Substitutions in a nanobody against a HypC/HybG/HupF family chaperone

The target is a HypC/HybG/HupF family hydrogenase formation chaperone from an Acidimicrobiaceae bacterium.

Target sequence: MCVSVLAKVLEVDGPVAWVDIAGQRRGYNALLFPEVTLGDRVLVHAGMVIQILDDNEAEEVEAAIKELQDIDKTWGQIDPVLESE

Starting nanobody, numbered sequentially rather than by an antibody scheme: QVQLQESGGGLVQAGGSLRLSCAASGTTSGIHYMGWYRQAPGKERELVAGIFDDGSTVYADSVKGRFTISRDNAKNTVYLQMNSLKPEDTAVYYCAVVRQDPDDPGRQYAYWGQGTQVTVSS

All structures and binding outcomes described here were predicted, and none was measured.

The first variant carried V58D in the nanobody's CDR2, and the modelled interaction got stronger. Valine had offered only nonpolar contact with the target's I50. Aspartate stayed against I50 while also touching the target's H45 and hydrogen bonding to both S4 and H45, which suggests that this spot suits a small hydrogen-bond acceptor. In the framework, L47 gained contact with the target's I50, and R45 lost a salt bridge to the target's E35. V58D was carried forward.

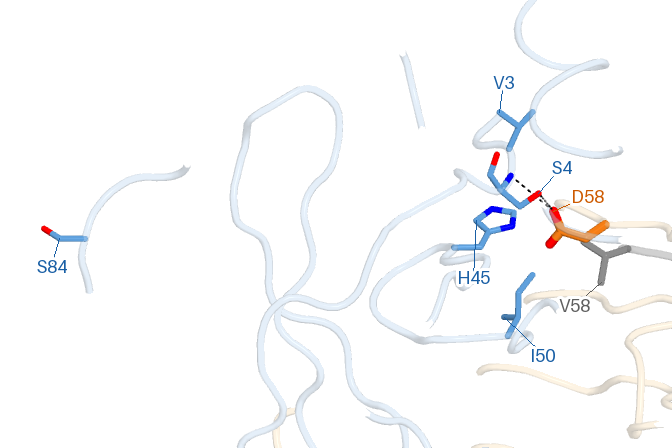
V58D near the target's S4, H45 and I50, with the old side chain gray, the new one orange and target residues blue. Each close-up shows one of several predicted models, with close polar atoms joined by dashes; a bond that most other predictions lack is treated as absent in the text.

Combining S56N in CDR2 with V98P in CDR3 put the design far behind in the prediction. V98 had rested against the target's hydrophobic L32 and M48, whereas the proline met the target's P15 in a different binding pose. Position 56 lost its faint contact with the target's C2 and H45. Proline may have reshaped CDR3, although the two effects could not be separated. Neither substitution was kept.

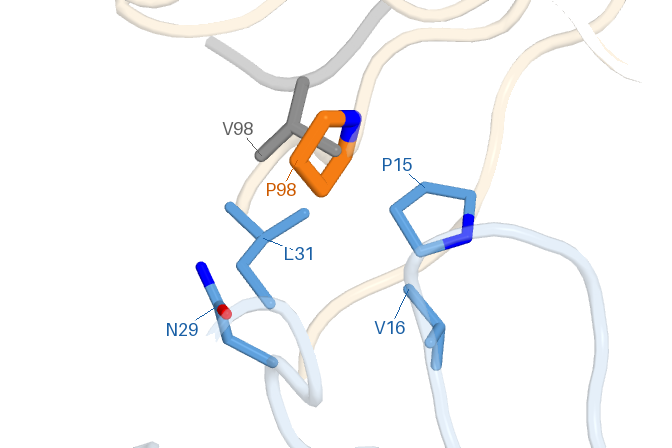
V98P with the target's P15, V16, N29 and L31, the old binder laid onto the new pose.

H32M in CDR1, F52Y in CDR2 and Q108G in CDR3 were together predicted to be very damaging. Methionine gave up the histidine's hydrogen bond to the backbone of the target's A46, and glycine gave up the glutamine's bond to the target's N29. The binder's A96 also lost contact with the target's L32. Tyrosine preserved the phenylalanine's contacts with the target's H45, A46 and M48 and added a bond to the H45 backbone, but that did not rescue the set, which was discarded.

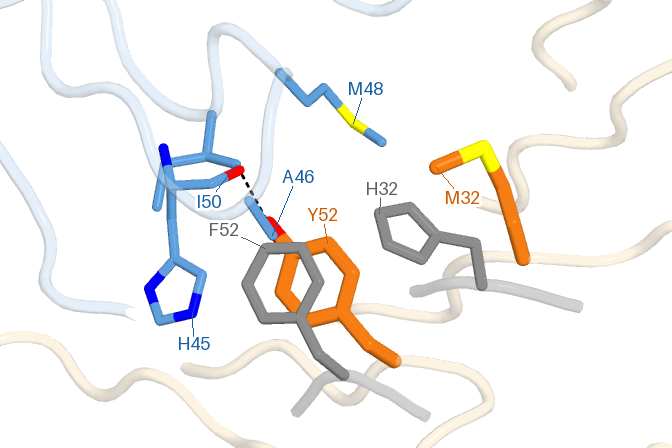
F52Y and H32M beside the target's H45, A46, M48 and I50.

With S56T alone, the modelled interaction got weaker. Serine had only brushed the target's C2 and H45, and threonine similarly brushed M1 and H45. Such marginal contacts did not explain the loss. Serine stayed.

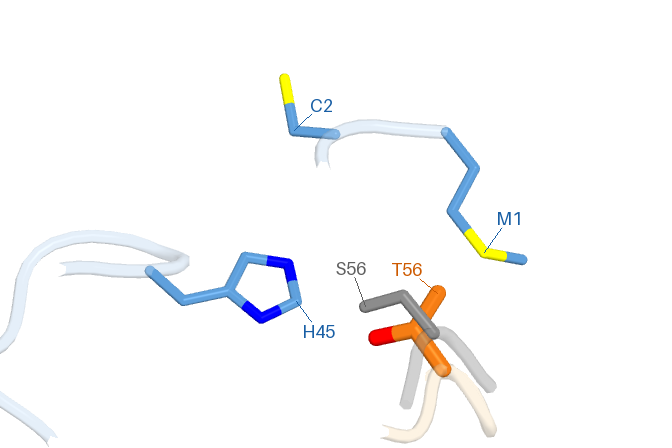
S56T near the target's M1, C2 and H45.

D58Y came out behind the best design so far in the prediction. The ring lay against the target's S4, L43 and I50, but the aspartate's hydrogen bonds to S4 and H45 were gone, and the binder's Y37 lost its side-chain packing with I50. A larger contact surface was apparently a poor exchange for well-placed polar bonds, and D58 was retained.

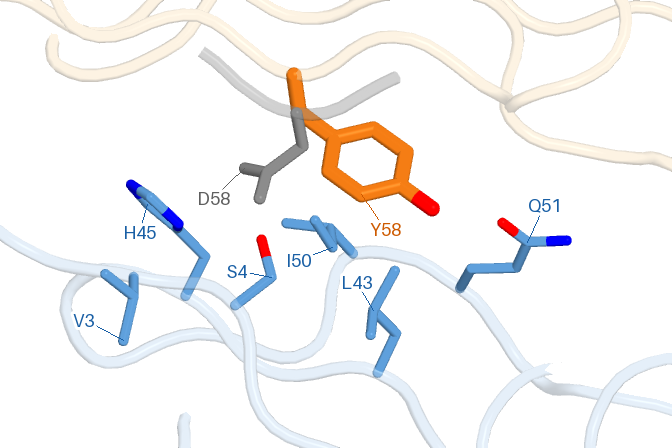
D58Y among the target's S4, L43, H45 and I50.

The CDR3 pair R99E and Q108W was predicted to be advantageous. Position 99 had no lasting target contact with either charge. At 108, the glutamine's hydrogen bond to the target's N29 gave way to a broad indole ring lying against N29, G47 and M48. That added surface was the likelier source of the gain, though neither substitution was tried alone. Both were carried forward.

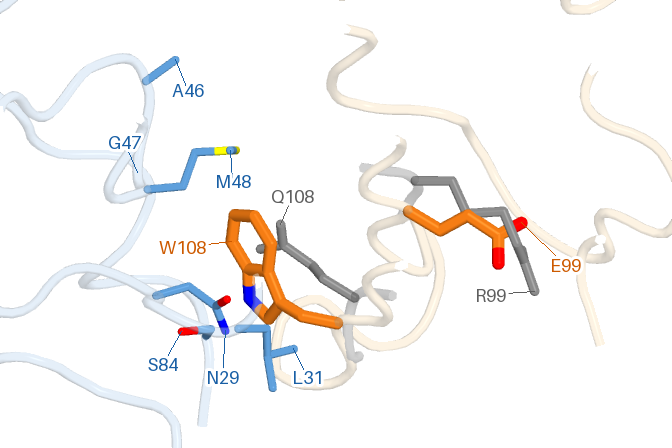
Q108W and R99E, with the target's N29, G47 and M48.

G106E, also in CDR3, left the modelled interaction about the same. Neither glycine nor glutamate engaged the target steadily, so the new charge had no evident partner. The framework residue W112 lost contact with the target's F33 at no clear cost. The substitution was not adopted.

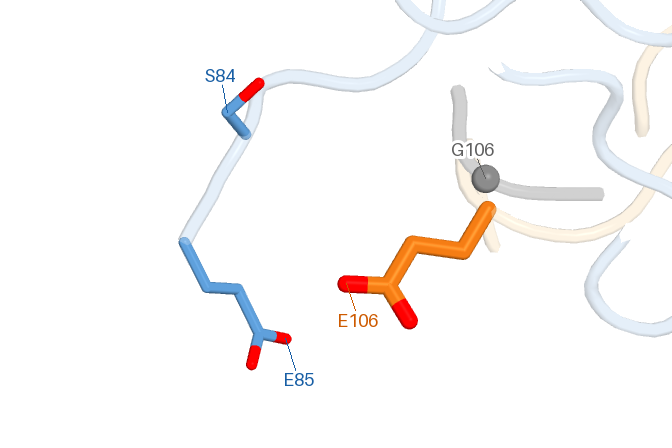
G106E with the target's S84 and E85.

S29Y in CDR1 was predicted to be tolerated, with no real gain or loss. Serine had been out of steady contact with the target, and the larger tyrosine was too, so its ring added nothing to the interface. The best design so far stayed as it was.

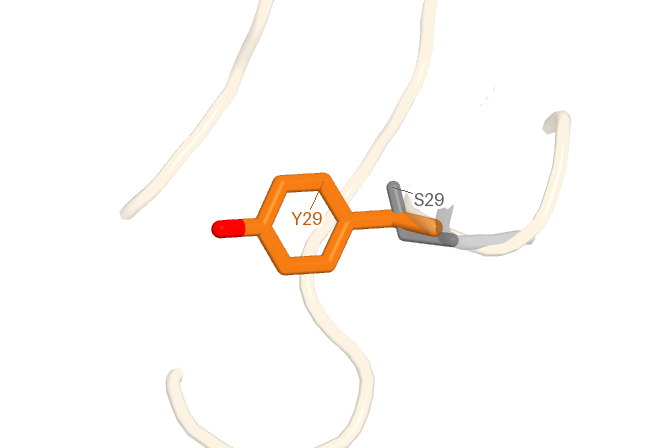
S29Y, with no target residue close enough to be drawn.

The next variant joined H32I and Y33E in CDR1 to A110L in CDR3, and it fell far behind in the prediction. No reliable binding pose emerged, so only the former contacts could be read. H32 had bonded to the backbone of the target's A46 and touched A46 and M48. Y33 had covered the target's L32, M48 and I50, and A110 had fitted against L31 and L32. Removing a hydrogen bond, putting a charge on a hydrophobic patch and enlarging a closely fitted residue could each have contributed. All three were dropped.

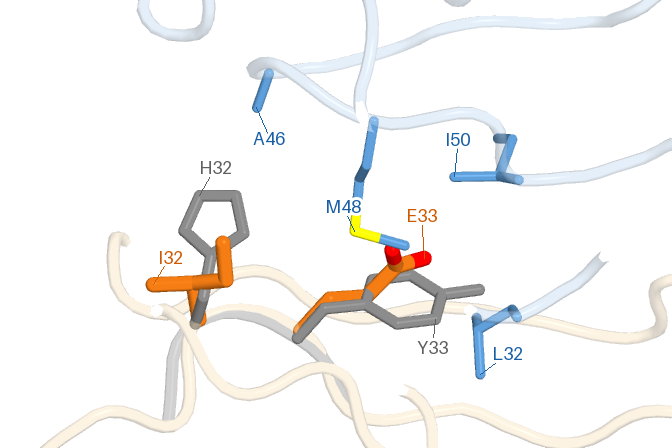
Y33E and H32I with the target's L32, A46, M48 and I50, the variant laid onto the earlier design's pose.

When S29Y was combined with R107A and Y109G in CDR3, the modelled interaction got stronger. Positions 29 and 107 had no steady target contact before or after, and position 109 only grazed the target's L31 as either residue. The contacts therefore gave no explanation. Since S29Y alone had been neutral, one possibility is that smaller neighbours let the loop around the binder's W108 settle more easily. All three substitutions entered the best design so far.

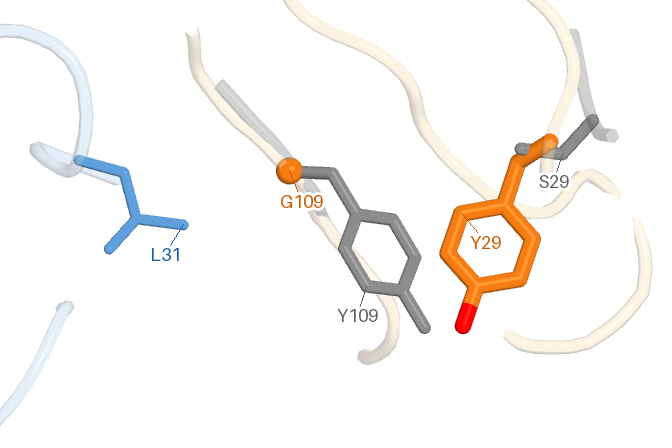
Y109G and S29Y, with the target's L31.

F52Y, D58L and G109K together made the modelled interaction much weaker. Tyrosine again added a hydrogen bond to the backbone of the target's H45, and lysine, like glycine, hardly reached the target's L31. Leucine kept contact with the target's H45 and I50 but could not form the aspartate's hydrogen bonds. The binder's H32, Y33 and A96 also lost contact with the target's M48, I50 and L32, respectively. The result fitted a preference for aspartate at 58 without isolating it, and the set was rejected.

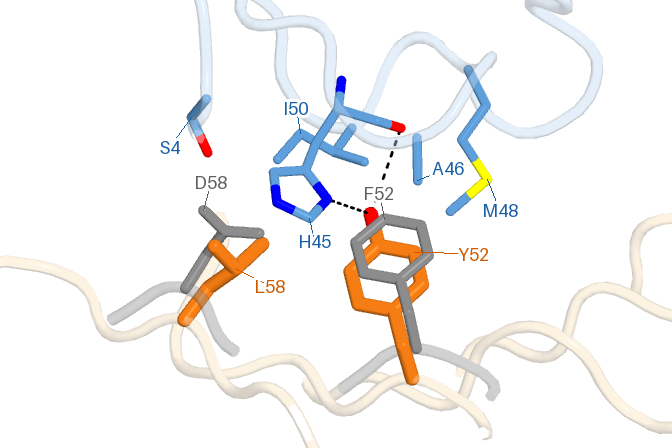
F52Y and D58L near the target's S4, H45, A46, M48 and I50.

A variant with S56L and D58S was predicted to be damaging. Leucine at 56 made only glancing contact with the target's H45. Serine at 58 skimmed the target's S4 and I50 and replaced neither of the aspartate's hydrogen bonds. Polarity alone thus seemed insufficient there, perhaps because serine is shorter and uncharged, though S56L may have shared the blame. Neither was kept.

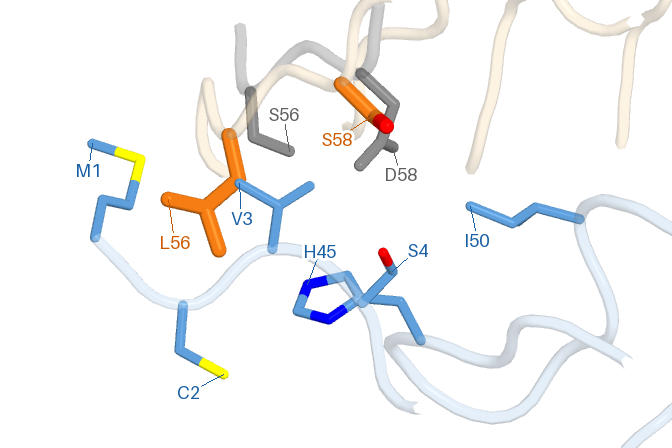
D58S and S56L near the target's C2, S4, H45 and I50.

Y33L with W108S came out far behind in the prediction, and the complex could not be modelled with confidence. The tyrosine had spanned the target's L32, M48 and I50, while the tryptophan had covered N29 and M48. Shrinking both aromatic side chains probably removed too much of the surface enclosing M48. Both original residues were retained.

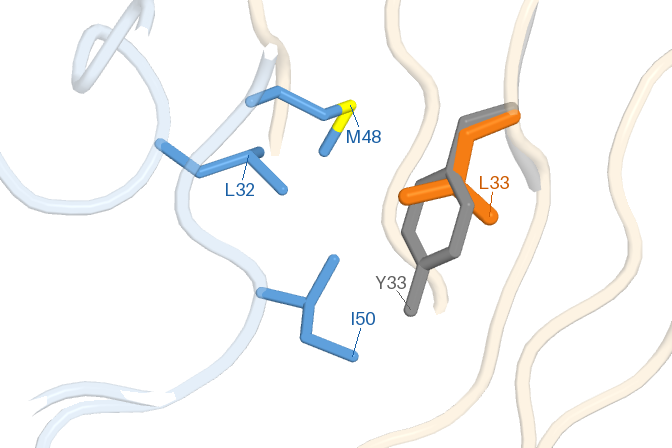
Y33L with the target's L32, M48 and I50, the variant laid onto the earlier design's pose.

Y111H in CDR3 made no appreciable difference to the prediction. Both rings had only slight contact with the target's L32, consistent with a peripheral position that can accept a smaller, more polar ring. It was not carried forward.

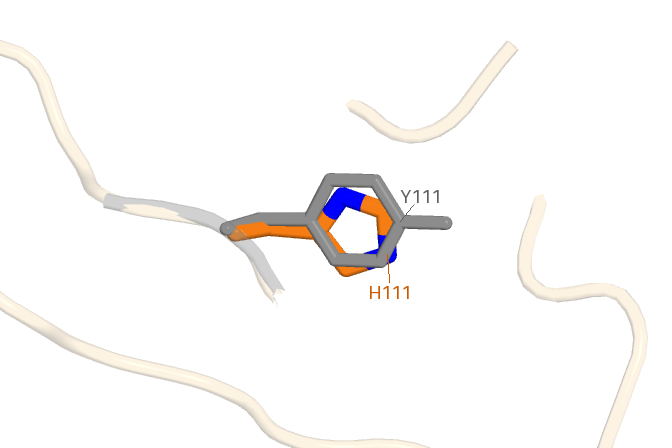
Y111H, with no target residue near enough to be drawn.

Pairing F52D with W108Y was predicted to be strongly damaging. Aspartate hydrogen bonded to the target's H45 but lost the phenylalanine's contacts with A46 and M48. Tyrosine at 108 still met the target's N29 but no longer reached M48. The kind of side chain that suited position 58 seemed ill suited to 52, where a ring had covered nonpolar surface, although either substitution could have driven the loss. The pair was discarded.

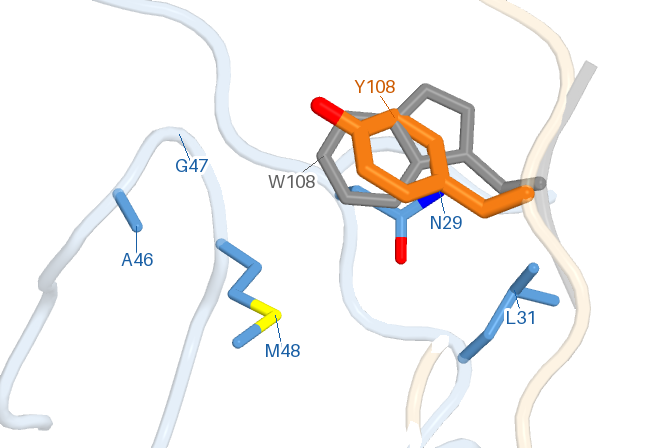
W108Y beside the target's N29, L31, G47 and M48.

With W108Y and Y111R, the modelled interaction again got much weaker. This time the tyrosine lay against the target's L31 instead of N29 and M48, and the binder's H32 also lost M48. Arginine gave up the faint contact of position 111 with the target's L32. Reduced coverage of M48 was a plausible cause, but an effect of the arginine could not be excluded. Neither substitution was adopted.

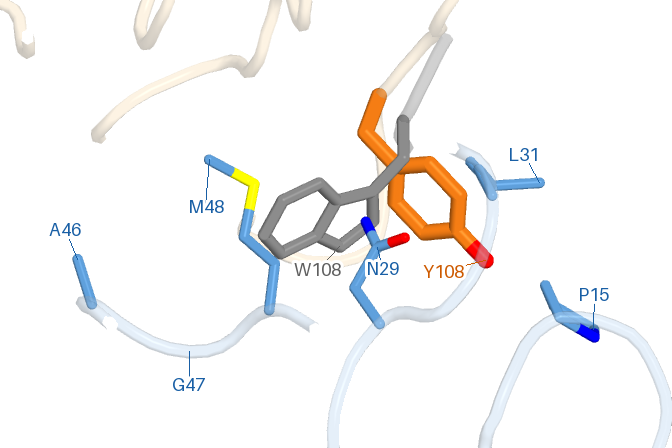
W108Y with the target's P15, N29, L31 and M48.

F52L, G109D and A110F together fell far behind the best design so far in the prediction and yielded no dependable pose. The substitutions removed the ring that had lain on the target's H45, A46 and M48, placed a charge near L31, and put a bulky residue where alanine had met L31 and L32. Both variants that enlarged position 110 lost their pose, which hinted at limited room, though each carried other changes. The set was dropped.

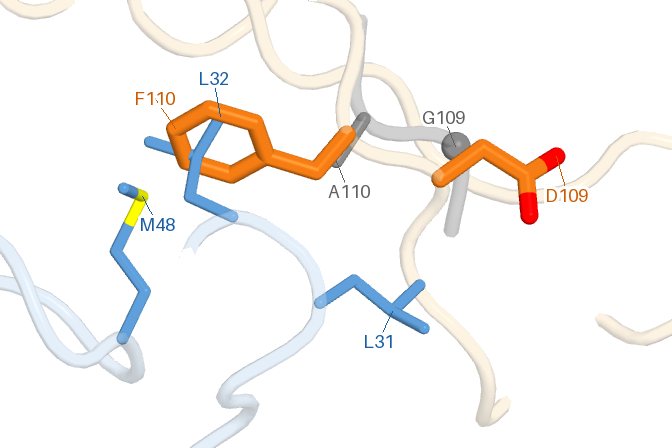
A110F and G109D with the target's L31, L32 and M48, the variant laid onto the earlier design's pose.

H32Y, D58F and W108F made the modelled interaction much weaker. Tyrosine at 32 reproduced the histidine's contacts, including the bond to the backbone of the target's A46. Phenylalanine at 58 touched the target's H45 and I50 without hydrogen bonding, and phenylalanine at 108 reached N29 but not M48. The binder's Y33 and Y37 also lost packing against I50. The contacts pointed more to positions 58 and 108 than to 32, and none of the three was kept.

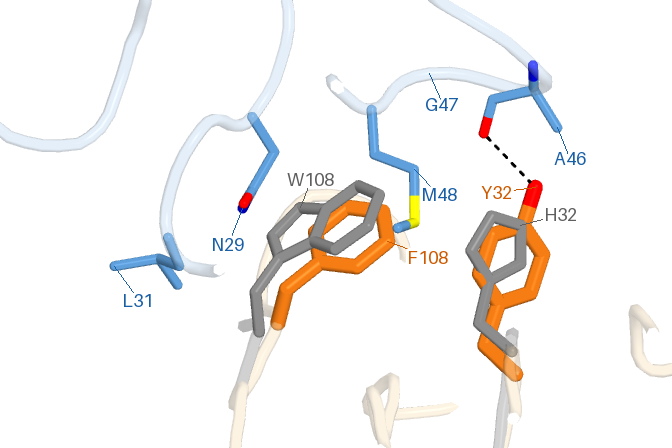
W108F and H32Y near the target's N29, A46, G47 and M48.

The best design overall carried S29Y, V58D, R99E, R107A, Q108W and Y109G. It came out far ahead of the starting nanobody in the prediction, with moderate confidence in its modelled interface.

Final sequence: QVQLQESGGGLVQAGGSLRLSCAASGTTYGIHYMGWYRQAPGKERELVAGIFDDGSTDYADSVKGRFTISRDNAKNTVYLQMNSLKPEDTAVYYCAVVEQDPDDPGAWGAYWGQGTQVTVSS

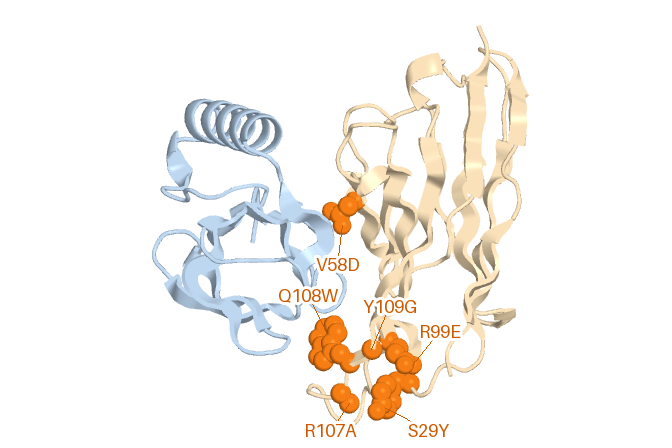
The whole final complex, with the target pale blue, the binder pale orange and side chains that differ from the start as orange spheres.

For this target, the predictions favor broad coverage of the hydrophobic surface formed by L32, M48 and I50, with hydrogen bonds around it. On the binder, that means aromatic residues at 33 and 52, tryptophan at 108 to reach both N29 and M48 of the target, and compact nonpolar residues at 96, 98 and 110 against the target's L32. The binder's H32, Y37 and W112 combine packing with hydrogen bonds to the target backbone at A46, I50 and L32, respectively. The clearest preference, supported by single substitutions, is for aspartate at binder position 58, bonding to the target's S4 and H45. Serine is favored over threonine at 56, and small residues at 107 and 109 may help indirectly.

The predictions argue against trading the polar bonds at 58 for bulk. More tentatively, because these changes came in combinations, they disfavor smaller side chains at 108, smaller or charged ones at 33 and 52, proline at 98 and large residues at 110. The single substitutions at binder positions 29, 106 and 111, which made little or no contact with the target, offered no predicted benefit on their own.